Target, a Mop domain-containing protein from Nitratifractor sp.: MSQIRGTLTNIRHNSMLHLLEFELKGQSVTLLTLELHRTMTLGESYELCVKSTDIALAKDFSGTLSILNQLQATVVSIDCQELLCSVVLDIDGFSVESIILKSSAKVMDLSIGDSVFALIKASEVSIC

Starting design, a 70-residue minibinder: GESIAELEERLARQRARLARAVAEWREERARGEGDPEKLARVQEDMREQHREYVELRDRLKAAIEEERRQ

Computed backbone of the complex, before any changes:
């Protein structure tokens, strides 16, 4: 489980869905949820959580993606086991972990210090 | 300045320091509601070790490139 702290800047909703936008230092994060069991206040700070297996990585990519959260990150460490690699990232001073297949890390030629995008679907971000 | 061999040795030591800092961060994070101040300190140490690693790696690259031109 990885955590980042963001400031709530926008709320949109209908009878079923809530779409929340948060500001990090220089990047935005969008969250989509069915349930909002607490009062949210614009301008307040909230802890955002995402599972390590729900963070995908892109390196040297150009184009458009339906994955809305595309966060600029730097690779801090790469620790590979038999099937999986744990990749620690720095995103605007927050440390997060991405767990990906070892074969993916190999194809990407990941190295400490690389610039990557952390890709996270809006439905996979939660308030914790 | 420093020789390529000296920079390689320093880079290896710095990689070991970074690995230990990451392990410490993972351990502290796994405690959950542990000590928030300690978690912040170990995270900052990990980020510092990473910056030092990248700096040394870049110095080594520059030293190798300079030698190749000669």
């Amino acid at each position: 489980m990885s955590q980042i702290r963001g400031t709530l800047t926008n709320i949109r909703h209908n009878s079923m869905l809530h779409l929340l936008e948060f500001e990090l230092k220089g990047q935005s994060v969008t969250l989509l949820t069915l349930e909002l069991h607490r009062t949210m206040t614009l301008g307040e700070s909230y802890e955002l959580c995402v599972k390590s297996t729900d963070i995908a990585l892109a390196k040297d990519f150009s184009g458009t993606l339906s994955i809305l959260n595309q966060l600029q990150a730097t690779v801090v460490s790469i620790d590979c086991q038999e099937l999986l690699c744990s990749v620690v990232l720095d995103i605007d001073g927050f440390s997060v972990e991405s767990i990906i297949l070892k074969s993916s890390a190999k194809v990407m030629d990941l190295s400490i210090g690389d610039s990557v995008f952390a890709l996270i679907k809006a439905s996979e971000v939660s308030i914790c | 300045g420093e020789s390529i061999a000296e920079l390689e040795e320093r880079l290896a030591r710095q990689r070991a320091r970074l690995a230990r800092a990451v392990a410490e961060w993972r351990e502290e994070r796994a405690r959950g509601e542990g000590d928030p101040e300690k978690l912040a300190r170990v995270q900052e140490d990990m980020r510092e070790q990473h910056r030092e690693y990248v700096e040394l790696r870049d110095r080594l690259k520059a030293a190798i490139e300079e030698e190749r031109r000669q």

The site is mostly beta strand, with loops at its edges, and the binder lays two helices across it. Target Val76, Val88 and Ile112 offer hydrophobic surface, while Asp79, Asp90 and Glu97 supply negative charge. All structures and binding outcomes here are computed, not measured.

## Design 1: Arg29Tyr

Arg29Tyr is predicted to destabilize the complex greatly. In the binder's first helix, Arg29 packs against target Glu97 and forms a salt bridge with it. The variant has no reliable pose, plausibly because tyrosine offers bulk without positive charge.

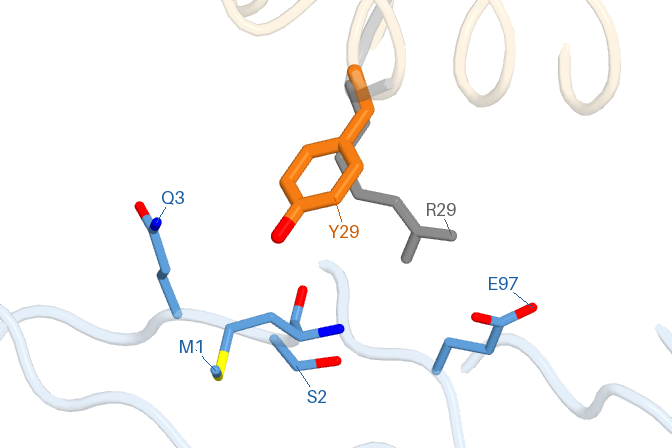
Arg29Tyr overlaid on the earlier pose near target Ser2 and Glu97, with the old side chain gray, the new one orange and target residues blue. The close-ups each come from a single predicted structure, whose polar contacts are dashed; the text counts only contacts that most of the models share.

## Design 2: Trp25Tyr

With Trp25Tyr, the design is far inferior by the score. Trp25, also in the first helix, rests on target Val88 and Ser95. Tyrosine's smaller ring may cover that patch too poorly, though the variant's placement is uncertain.

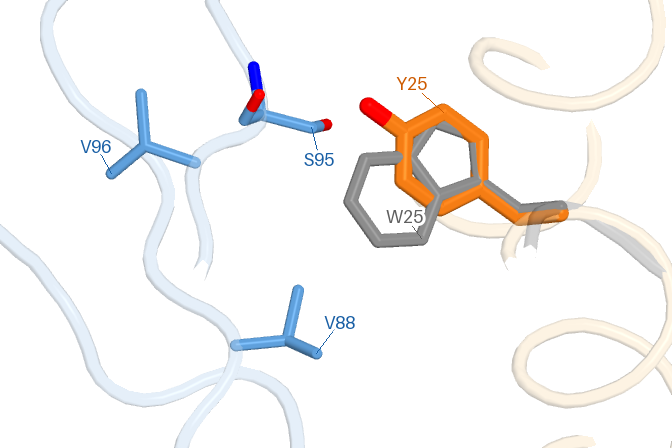
Trp25Tyr overlaid on the earlier pose beside target Val88, Ser95 and Val96.

## Design 3: Arg29Asp/Arg57Lys

Arg29Asp/Arg57Lys brings a large predicted destabilization, with no dependable pose. Aspartate would put a negative charge near target Glu97. In the second helix, lysine replaces an arginine that hydrogen bonds to the backbone of target Ile112. Either edit could be responsible.

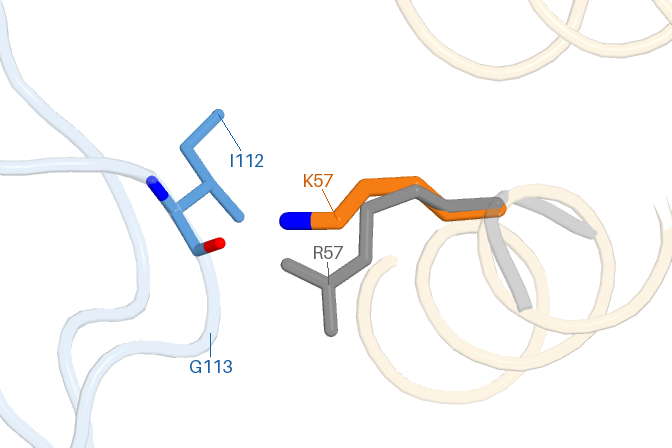
Arg57Lys overlaid on the earlier pose near target Ile112 and Gly113.

## Design 4: Gln43Asn/Arg47Gln

The second-helix pair Gln43Asn/Arg47Gln is inferior by the score. Gln43 hydrogen bonds to target Ser95 and the Gly93 backbone, while Arg47 forms a salt bridge with Asp90. Asparagine shortens the reach and glutamine removes the charge, but the pose is doubtful and their effects cannot be separated.

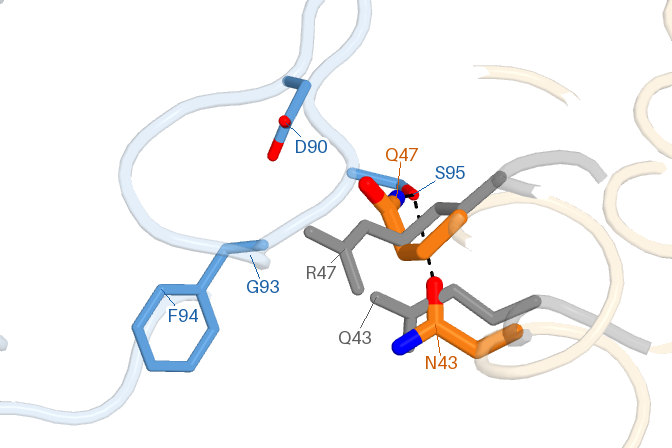
Gln43Asn/Arg47Gln with target Asp90, Gly93, Phe94 and Ser95.

## Design 5: Leu18Lys/Arg29Gln

Leu18Lys/Arg29Gln is expected to destabilize the complex severely. Leu18, in the first helix, packs on target Ile112, a hydrophobic partner ill suited to lysine's charge. Glutamine at 29 cannot form the salt bridge to target Glu97. Both changes may contribute, and the model cannot place the binder with confidence.

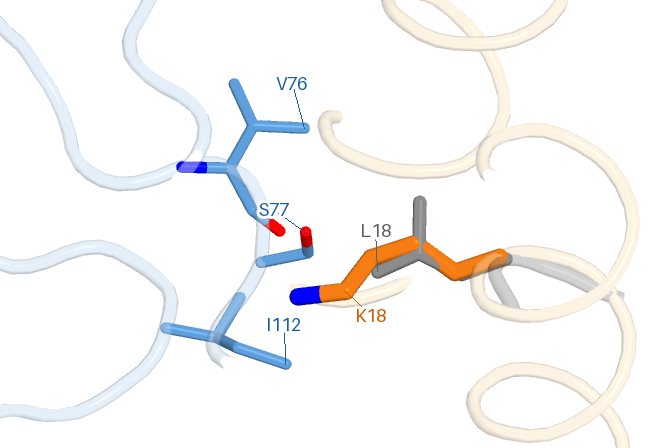
Leu18Lys overlaid on the earlier pose near target Val76, Ser77 and Ile112.

## Design 6: Tyr53Trp

By the score, Tyr53Trp is inferior to the running best, still the starting design. Tyr53 packs on target Ile112 from the second helix. The larger indole may fit less well there, although the resulting pose is too uncertain to tell.

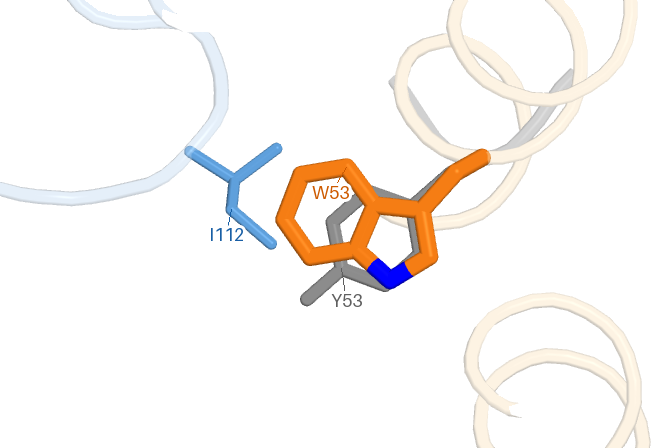
Tyr53Trp beside target Ile112.

## Design 7: Arg26Lys

Arg26Lys is predicted to stabilize the complex, and becomes the running best. From the first helix, Arg26 forms salt bridges with target Asp79 and Glu97 and a hydrogen bond to Ser86. Lysine retains the positive charge, but in this model keeps only the Ser86 bond, so the contacts do not explain the gain.

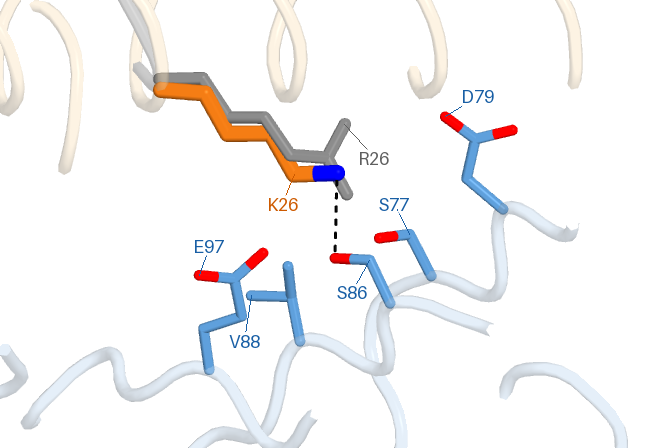
Arg26Lys among target Asp79, Ser86, Val88 and Glu97.

## Design 8: Gln43Ala/Val54Ala

Gln43Ala/Val54Ala is far inferior by the score and yields no trustworthy pose. Alanine cannot make Gln43's side-chain hydrogen bonds to target Gly93 and Ser95, whereas Val54, further along the second helix, only grazes Gly113. That makes Gln43 the likelier loss, though neither edit is tested alone.

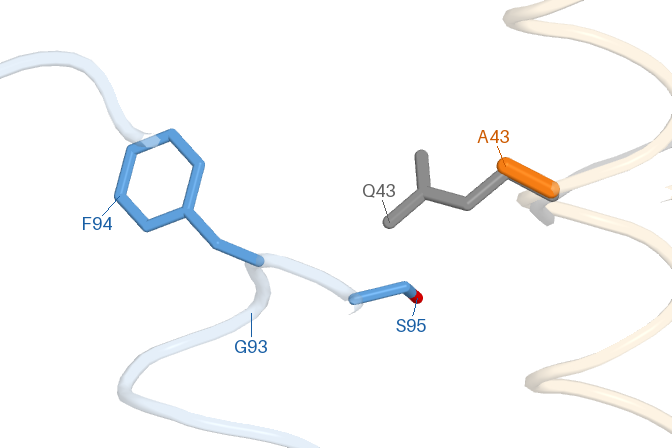
Gln43Ala near target Gly93, Phe94 and Ser95.

## Design 9: Arg47Glu/Arg57Glu

The double charge reversal Arg47Glu/Arg57Glu is predicted to be strongly destabilizing. Glutamate at 47 would be expected to repel target Asp90, and at 57 it cannot donate arginine's hydrogen bond to the Ile112 backbone. The binder's position becomes unclear, as does each edit's share in the result.

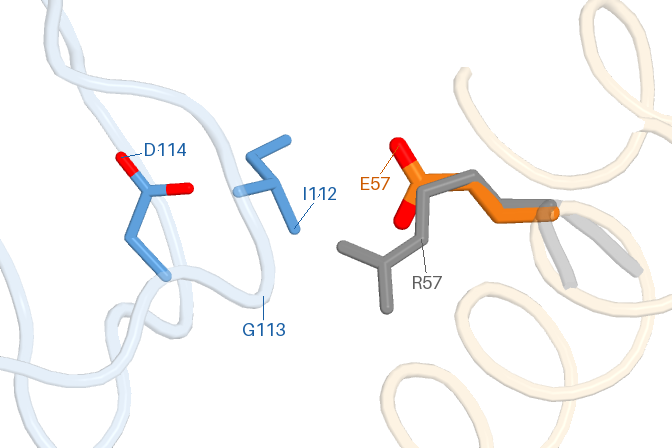
Arg57Glu overlaid on the earlier pose near target Ile112, Gly113 and Asp114.

## Design 10: Arg47Gly

Arg47Gly gives a design inferior by the score. The salt bridge to target Asp90 and the packing on Gly93 disappear, leaving no lasting contact here, and binder Gln43 loses its hydrogen bond to Ser95. Glycine may also loosen the helix, but lost positive charge is the feature shared with the glutamine and glutamate variants.

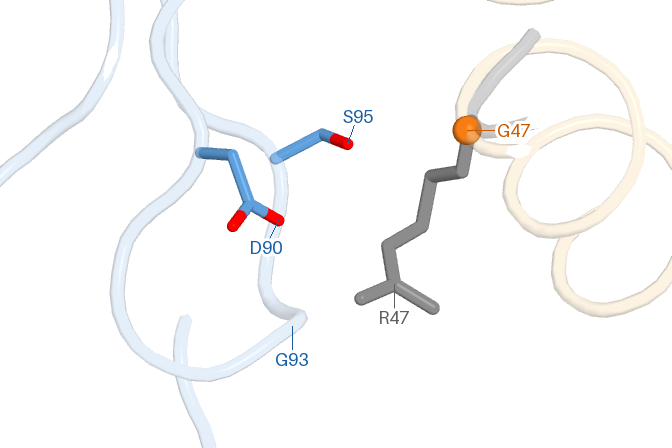
Arg47Gly with target Asp90, Gly93 and Ser95.

## Design 11: His50Ser

His50Ser is superior by the score and joins Lys26 in the running best. In the preceding best, this second-helix histidine simply packs on target Val76. Serine keeps that contact and adds a hydrogen bond to the Val76 backbone, suggesting that a small hydroxyl suits the exposed strand.

Other contacts shift too. Binder Trp25 gains packing on target Glu97, and Arg47 packs on Asp90 and bonds to the Gly93 backbone. Meanwhile Leu18 loses Ile112, Val22 loses its packing on Ser77, and Gln43 loses its Gly93 bond.

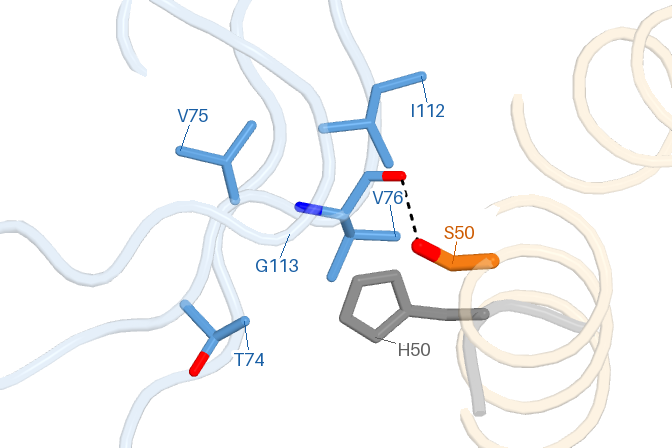
His50Ser near target Val75, Val76 and Ile112.

## Design 12: Glu8Arg/Val22Ala

Glu8Arg/Val22Ala is predicted to stabilize the complex, and both first-helix edits carry forward. Position 8 has no persistent target contact before or after. Val22 brushes target Ser77 and Val88, and alanine just brushes Ser77 and Asp79.

Binder Leu18 regains target Ile112 and Gln43 regains the Gly93 backbone, while Arg47 loses its Gly93 contacts and its packing on Asp90. A smaller residue might let the helix settle, or added positive charge might suit the acidic site, but neither edit can be credited separately.

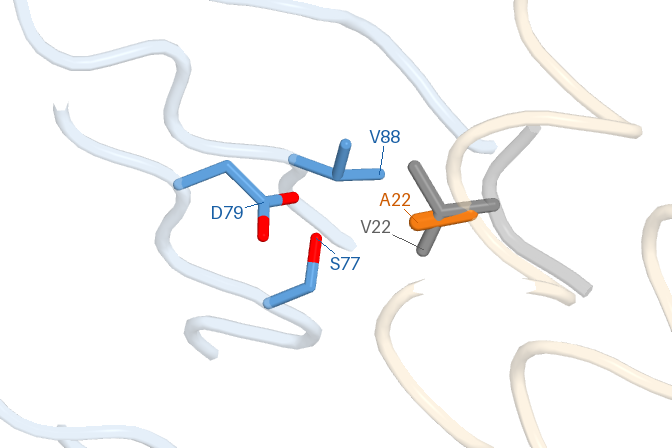
Val22Ala beside target Ser77, Asp79 and Val88.

## Design 13: Arg29Glu

A large predicted destabilization follows Arg29Glu. In the running best, Arg29 hydrogen bonds to target Ser2 as well as pairing with Glu97. Glutamate would set like charges together, which may be why no convincing pose emerges.

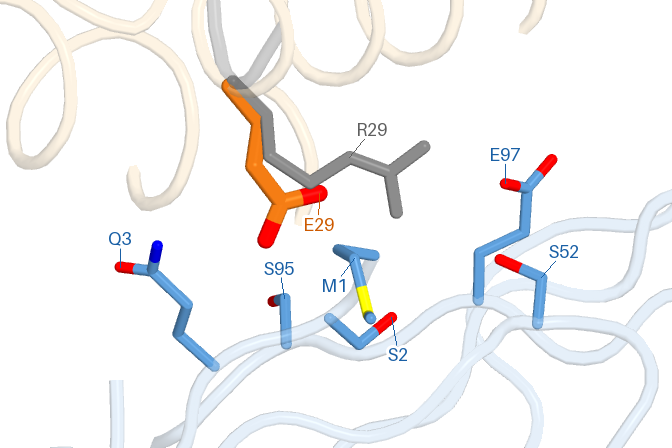
Arg29Glu overlaid on the earlier pose near target Ser2, Ser95 and Glu97.

## Design 14: Arg29Ile

Arg29Ile is far inferior by the score, and its pose is unresolved. Isoleucine's side chain can neither hydrogen bond to target Ser2 nor pair with Glu97. Aromatic, acidic, neutral polar and aliphatic replacements have all appeared in inferior designs, which points to a need for positive charge here.

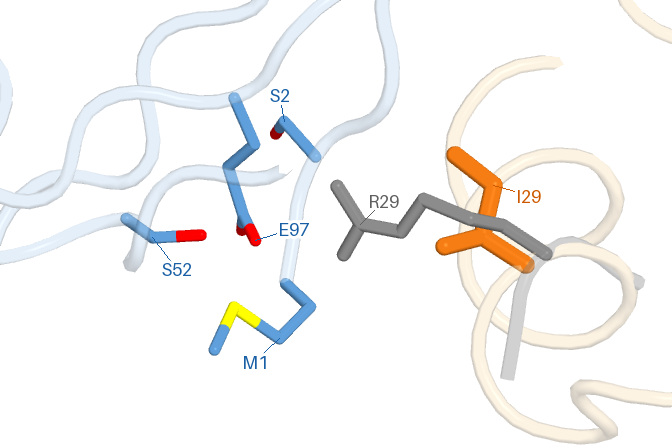
Arg29Ile overlaid on the earlier pose near target Ser2, Ser52 and Glu97.

## Design 15: Arg57Val

The prediction for Arg57Val is a sharp destabilization. Valine loses the hydrogen bond to the target Ile112 backbone and makes no stable contact in its place. Binder Gln43 also loses a bond to the Ser95 backbone. Arginine's long reach and hydrogen-bonding tip probably matter, a reading consistent with the lysine and glutamate variants.

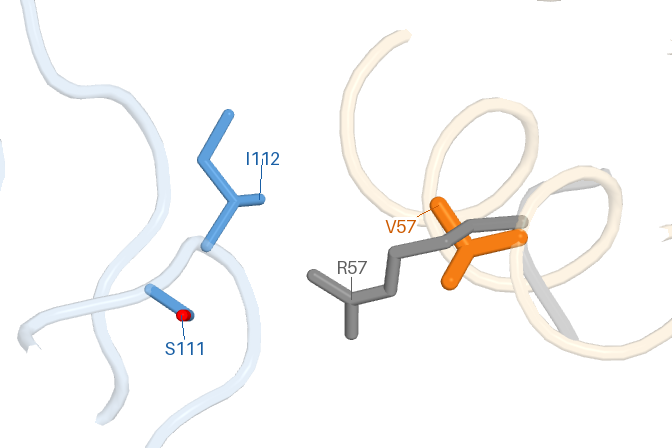
Arg57Val near target Ser111 and Ile112.

## Design 16: Leu18Phe

Leu18Phe proves far inferior by the score. Leu18 now packs on target Ser77 and Ile112, whereas the phenylalanine variant cannot be positioned reliably. Taken with the lysine variant, this suggests that the spot needs leucine's size and shape as well as its hydrophobicity.

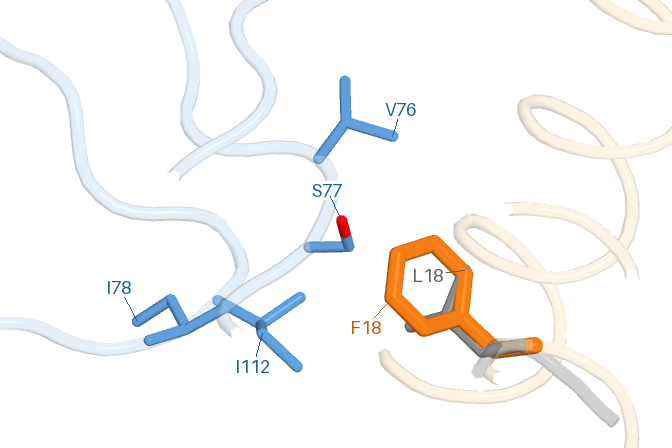
Leu18Phe overlaid on the earlier pose near target Ser77, Ile78 and Ile112.

## The final design

The overall best is design 12, which carries Glu8Arg/Val22Ala/Arg26Lys/His50Ser. It is far superior to the start by the score, and its interface is predicted with confidence.

Final sequence: GESIAELRERLARQRARLARAAAEWKEERARGEGDPEKLARVQEDMREQSREYVELRDRLKAAIEEERRQ

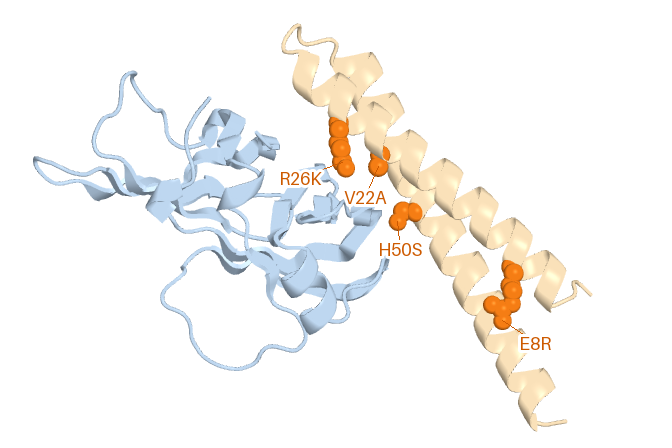
The whole final complex, with the target pale blue, the binder pale orange and side chains that differ from the start as orange spheres.

## What this target wants

The predictions favor positive side chains facing the target's acids: binder Arg29 at Glu97, Arg47 at Asp90, and Lys26, which in the final model does form salt bridges with Asp79 and Glu97. Arg15 also pairs with Asp79, but is never edited.

For packing, they favor binder Trp25 across target Val88 and Ser95 to Glu97, with Leu18 and Tyr53 against Ile112. The untested Met46 and lightly tested Val54 add to this hydrophobic face, and position 22 accommodates alanine. Hydrogen bonds to the target backbone come from a small Ser50 at Val76, a long Arg57 at Ile112, and Gln43 at Gly93 and Ser95, though the evidence for Gln43 rests on paired edits.

The predictions argue against removing or reversing the charge at binder positions 29 and 47, shortening Arg57, shrinking Trp25, or enlarging Leu18 or Tyr53.